# Design review: a minibinder for archaeal SRP19

The target was the signal recognition particle 19 kDa protein from Euryarchaeota, part of the machinery that directs new proteins to membranes. Its site combined an N-terminal strand, nearby helices and loops, and many lysines and arginines.

Target sequence: MKTIIWPVYIDSKKSRKEGRKIPKKEAVSSPSLSDISRAARKLNLSPKTENNKSFPGSWYDNSGRVIVERGEISKREILLKISNMIKGTRS

The starting binder had 91 residues and met this surface with helices 3 and 4.

Starting sequence: NPKKSKSTAREIMRVIRKLLRMLASGKLDKKAIRKELVELKRLVKKYGDEDFVHDVSQDFIYLESPQLTAEEITIILTNDLEDMYRMLEKQ

Here is the predicted structure of the unmutated complex.
């Protein structure tokens, strides 16, 4: 089963209204597509990056997105794992 | 007015499965899809799990966007269906 991951979902600089899906303290500042893709590969989620896509709520923002194979874990758990992996890489 | 009722969860899953069948048919009836999305929004709010309500409410922004393809909408709805199923199993 595929899921779509927008950088805004895990961005600590974004509000929940702007699209963040996890608590701010669980999120990471300004995650790049490369950060997300690398984390997803380490988690064996088979990531695919699409660079010229805009989050519907921010149509000017060509942030891109990452498509992952979520398997049997929840979307929220995937987002937390990716965010935590990026934090671990940055520290 | 009990939140997180199993009957409401089953209604949500039924509506999502109906939407997925409509999308799989390849004959997109926008009026019928819109009607089901309105019903889905009502049921999700009635279910009352704050994180799930928030998550699915953001998906409605996608589902109403002219920028999304039927394939993208199918991915979003399939993820919502799986998340609802897993929540129901935990009850």

All structures and binding effects here were computed, and none has been tested by experiment. Each design was built from and compared with the working design, the best up to that point. Replacements always refer to the binder.

## 1. I61L and R86E

Binder I61, in helix 3, grazed target P56 and G57. Binder R86, in helix 4, packed against target E72 and hydrogen-bonded to its backbone, while lying near the like charge of target R70. The pair was predicted to diminish binding sharply and was dropped. No reliable pose emerged, and neither replacement could be blamed individually.

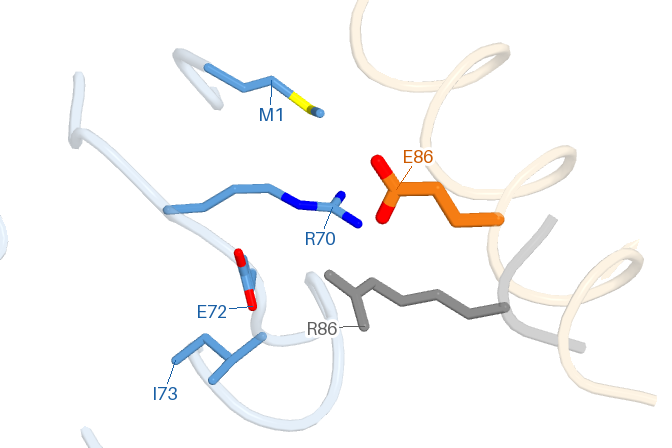
R86E laid onto the earlier pose near target M1, R70 and E72, with the old side chain gray, the new one orange and target residues blue. In every panel, a dashed line is a polar contact in that particular model; some don't hold up in repeat predictions, and the text doesn't count them.

## 2. E72W

Binder E72, in helix 4, formed a salt bridge with target R65. With tryptophan there, the design was far less likely to bind, by the model, and was discarded. Its placement was uncertain, but a bulky neutral ring presumably could not stand in for the charge pair.

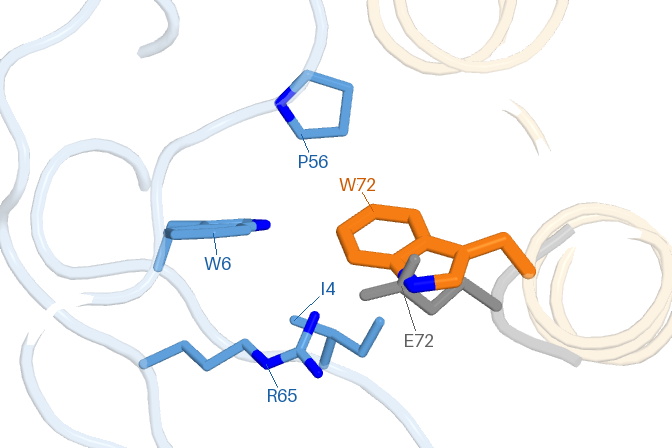
E72W with target I4, W6, P56 and R65.

## 3. Q58R

In helix 3, binder Q58 hydrogen-bonded to target K21 and the R16 backbone, and rested against G19. Arginine was predicted to diminish binding, so glutamine stayed. The model settled on no clear arrangement; a long positive side chain probably suited these basic neighbors poorly.

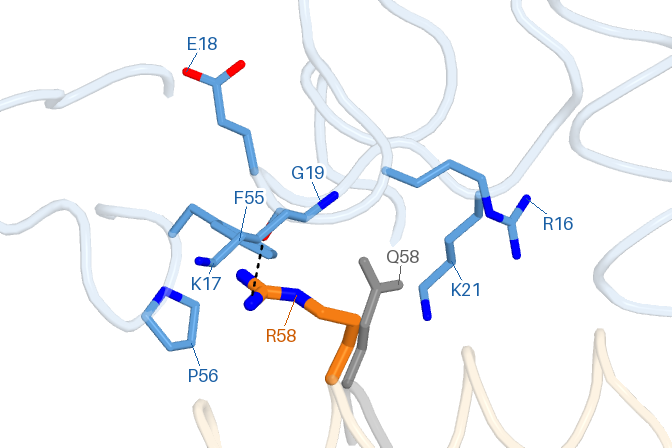
Q58R with target R16, G19 and K21.

## 4. Y62K

Binder Y62, in helix 3, lay against target Y9, F55 and P56 and hydrogen-bonded to Y9. Predicted binding fell steeply with lysine, which was rejected. No dependable pose remained, plausibly because a flexible charged chain could not cover this ring-rich patch as tyrosine had.

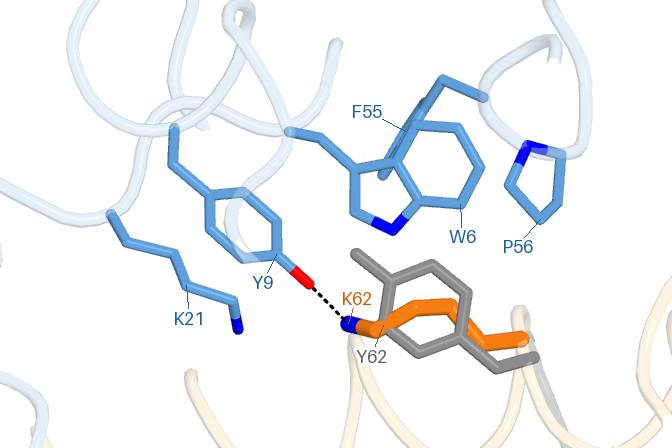
Y62K with target Y9, F55 and P56.

## 5. I61L and D80K

The leucine replacement at the lightly engaged binder I61 returned, now with a change to D80, which formed a salt bridge from helix 4 to target K75. This design was less likely to bind, by the model, and was set aside without a trustworthy pose. Lysine facing lysine could have been repulsive, although I61L may also have contributed.

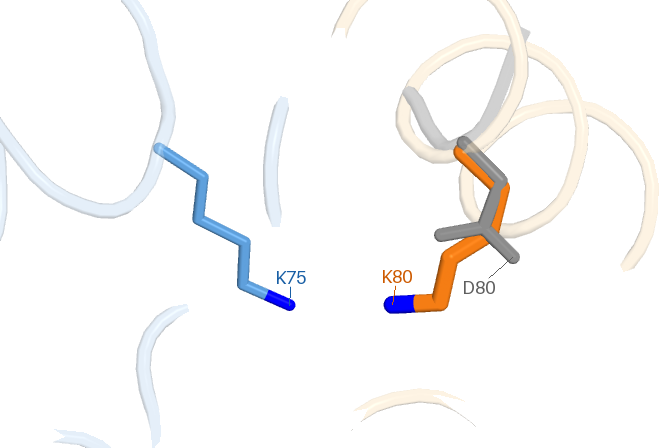
D80K with target K75.

## 6. H54Y and E72D

Binder H54, in helix 3, packed on target R16 and hydrogen-bonded to the R20 backbone, while binder E72 paired with target R65. Together the replacements were predicted to boost binding, and both entered the working design.

Binder Y54 still leaned on target R16, without the R20 bond. Binder D72 kept the salt bridge and added packing on target I4. Elsewhere, binder D51 and D83 gained salt bridges to target R16 and K75, respectively. The shorter acid may have let helix 4 sit closer, but neither replacement was tested alone.

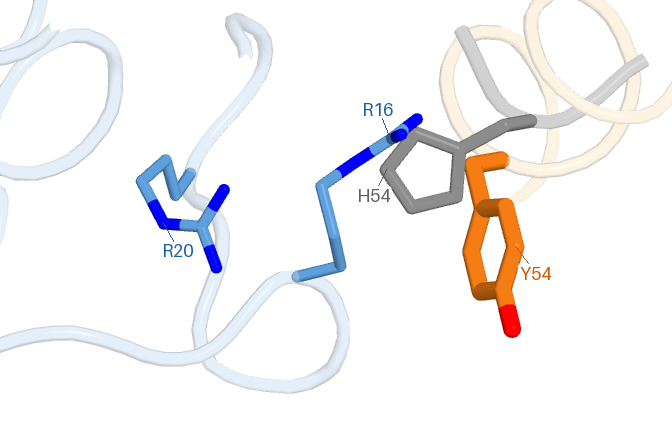
H54Y with target R16 and R20.

## 7. D72R

Binder D72 now touched target I4 and paired with R65. Reversing its charge made the design much less likely to bind, by the model, and aspartate was retained. No convincing pose was found, consistent with repulsion from target R65.

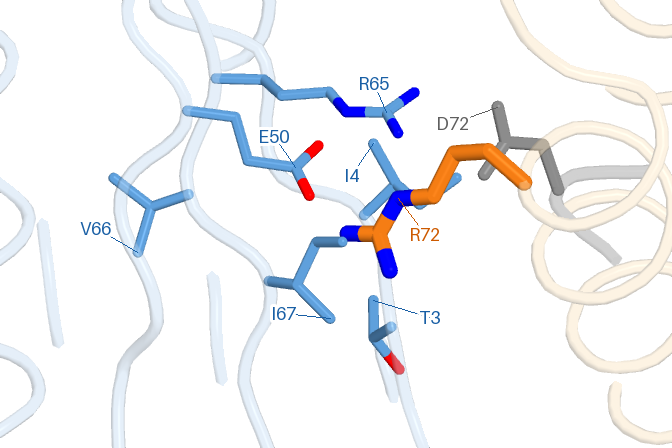
D72R laid onto the earlier pose, with target I4, E50 and R65.

## 8. I61E

In the working design, binder I61 packed against target P56. Glutamate was predicted to boost binding and was carried forward.

Binder E61 made no steady contact with the target. Nearby, binder D59 gained salt bridges to target K21 and K75, while binder D55 lost its pairing with target K21 and binder Y62 its hydrogen bond to target Y9. These shifts did not clearly explain the gain; extra negative charge near a basic surface was one possibility.

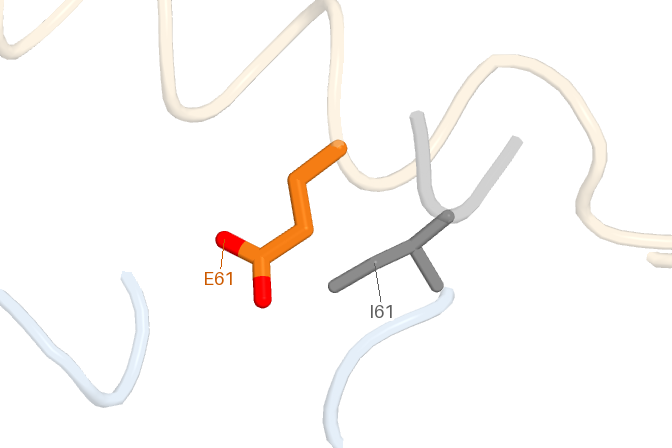
I61E, with the old binder laid onto the new pose and no target residue close enough to draw.

## 9. Y62E and L68R

Binder Y62 covered target F55, P56 and G57, and binder L68, in the loop between helices 3 and 4, also touched P56. The model predicted a large loss of binding, so neither replacement was kept. The pose was unresolved. Charged groups probably made poor partners for this nonpolar patch, though their separate effects were unknown.

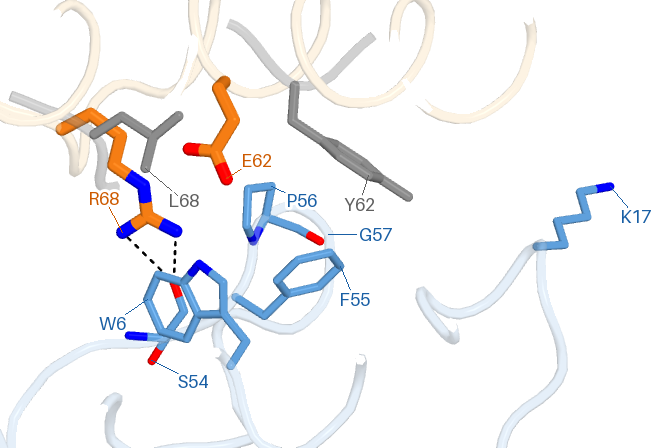
Y62E and L68R with target F55, P56 and G57.

## 10. Q58S and I75T

Binder Q58 contacted target R16, G19 and K21, while binder I75, in helix 4, lay along target K2, T3 and I4. Predicted binding was about the same, and the working design stood.

Binder S58 kept only the hydrogen bond to target K21, and T75 still packed on target K2 and I4. Binder D51 gained a salt bridge to target R76. The smaller side chains apparently preserved enough of the interface, although opposing effects could have cancelled.

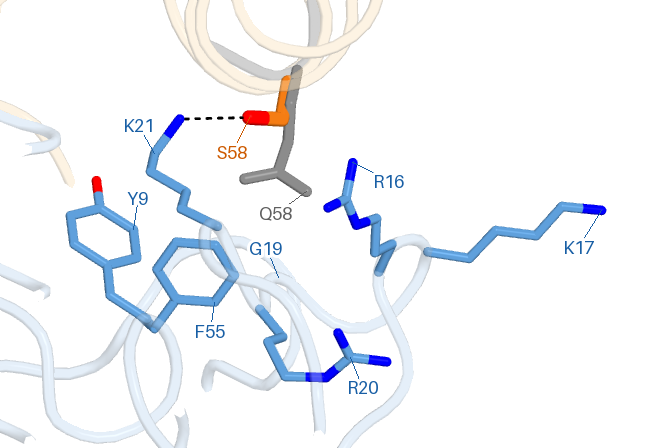
Q58S with target R16, G19 and K21.

## 11. D72K

Lysine was next tried in place of binder D72, the partner of target I4 and R65. It was predicted to diminish binding greatly and was not adopted. As with arginine, no reliable pose formed, again suggesting that target R65 needed an acid opposite it.

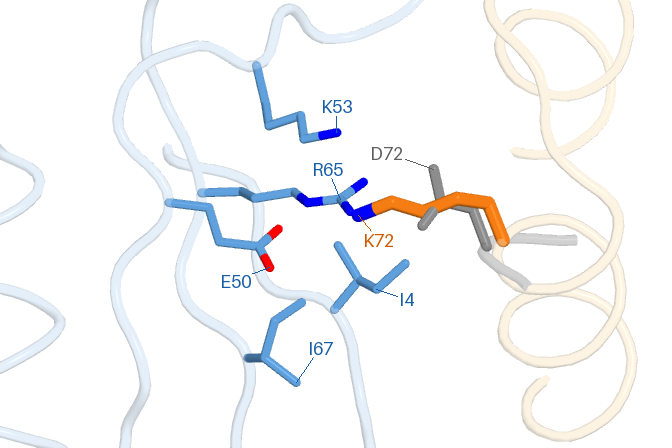
D72K laid onto the earlier pose, with target I4, K53 and R65.

## 12. Q67E and D83N

Binder Q67, in the loop, packed on target W59, and binder D83, in helix 4, paired with target R70. The design was about as likely to bind as before, by the model, and was not pursued.

Binder E67 kept the W59 contact, while N83 had no steady partner. Binder E82 picked up a salt bridge to target R70, perhaps compensating.

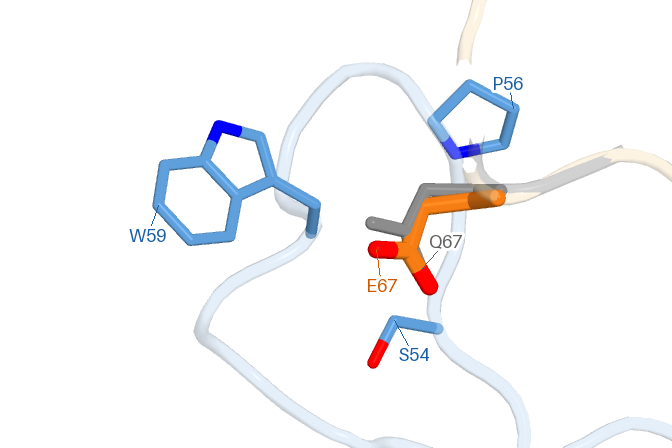
Q67E with target S54, P56 and W59.

## 13. D51E and I75K

Binder D51, in helix 3, formed a salt bridge with target R16, and binder I75 packed along target K2, T3 and I4. This combination was far less likely to bind, by the model, and was abandoned. It yielded no credible pose. Lysine near target K2 seemed the likelier cause, since D51E conserved charge, but the two were not separated.

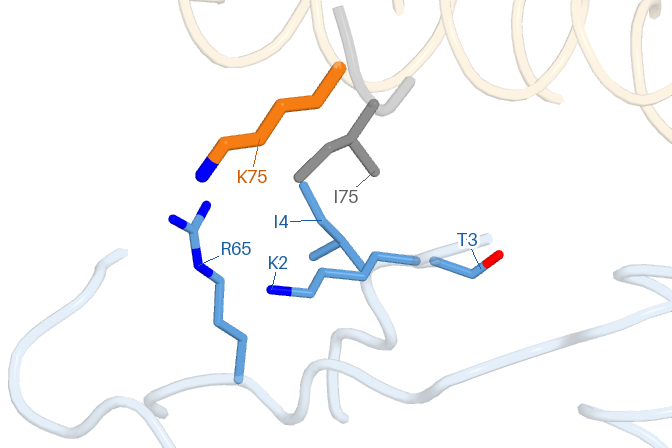
I75K with target K2, T3, I4 and R65.

## 14. Y54F

Binder Y54 packed on target R16 and hydrogen-bonded to the backbone of R16 and K17. Removing its hydroxyl left predicted binding essentially unchanged, and tyrosine stayed. Binder F54 kept the packing without those bonds, suggesting that the hydroxyl added little.

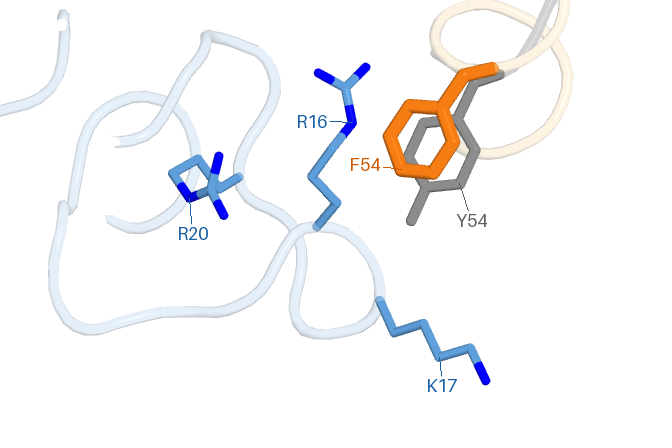
Y54F with target R16, K17 and R20.

## 15. E82L

Binder E82, in helix 4, rested against target M1. Leucine made no appreciable difference to predicted binding and was not carried forward. It packed on the same methionine, so this contact seemed indifferent to charge.

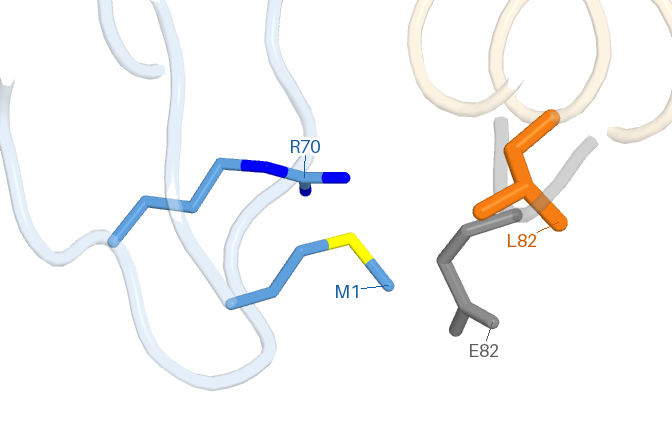
E82L with target M1 and R70.

## 16. I76E

Binder I76, in helix 4, packed on target I4. Glutamate was predicted to boost binding substantially and joined the working design.

Binder E76 kept the I4 contact, hydrogen-bonded to target W6 and Y9, and formed a salt bridge with target K75. Binder Y62 also regained its bond to target Y9, although binder Y54 lost its hydrogen bonds to the target backbone. Glutamate probably succeeded because its methylene groups preserved packing while its carboxylate reached polar partners that isoleucine could not satisfy.

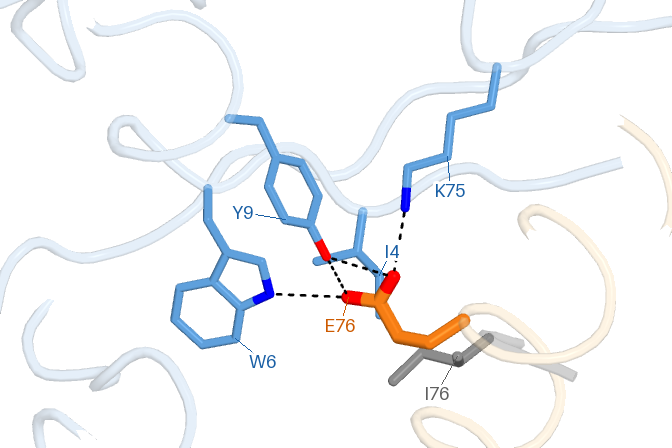
I76E with target I4, W6, Y9 and K75.

## What the predictions favored

The best design carried H54Y, I61E, E72D and I76E. By the model, it was far more likely to bind than the start, with a confidently predicted interface.

Final sequence: NPKKSKSTAREIMRVIRKLLRMLASGKLDKKAIRKELVELKRLVKKYGDEDFVYDVSQDFEYLESPQLTAEDITIELTNDLEDMYRMLEKQ

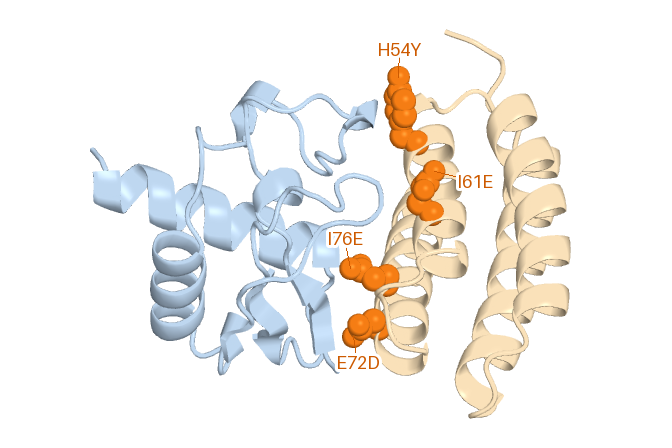
The final complex, with the target pale blue, the binder pale orange and side chains that differ from the start as orange spheres.

The predictions favored acids facing the target's basic side chains. The clearest cases were binder position 72, opposite target R65, and glutamate at 76, among target W6, Y9 and K75. Binder D51, D55 and D80 added salt bridges across target R16, K21 and K75, and glutamate at 61 helped without steady contact.

Uncharged contacts completed the modeled interface: binder Y62 and L68 on the target's F55–P56 patch, an aromatic ring at binder 54 against target R16, and binder I75 and N79 along the target's N-terminal strand. Binder position 58 favored a neutral hydrogen-bonding group for target K21. Leucine was tolerated at binder 82, as were the paired changes at 58 and 75 and at 67 and 83.

The predictions argued against tryptophan at binder 72, charge at 62, and above all added positive charge at the interface. Every design that introduced lysine or arginine lost predicted binding, with direct evidence at 58, 62 and 72 and only paired evidence at 68, 75 and 80.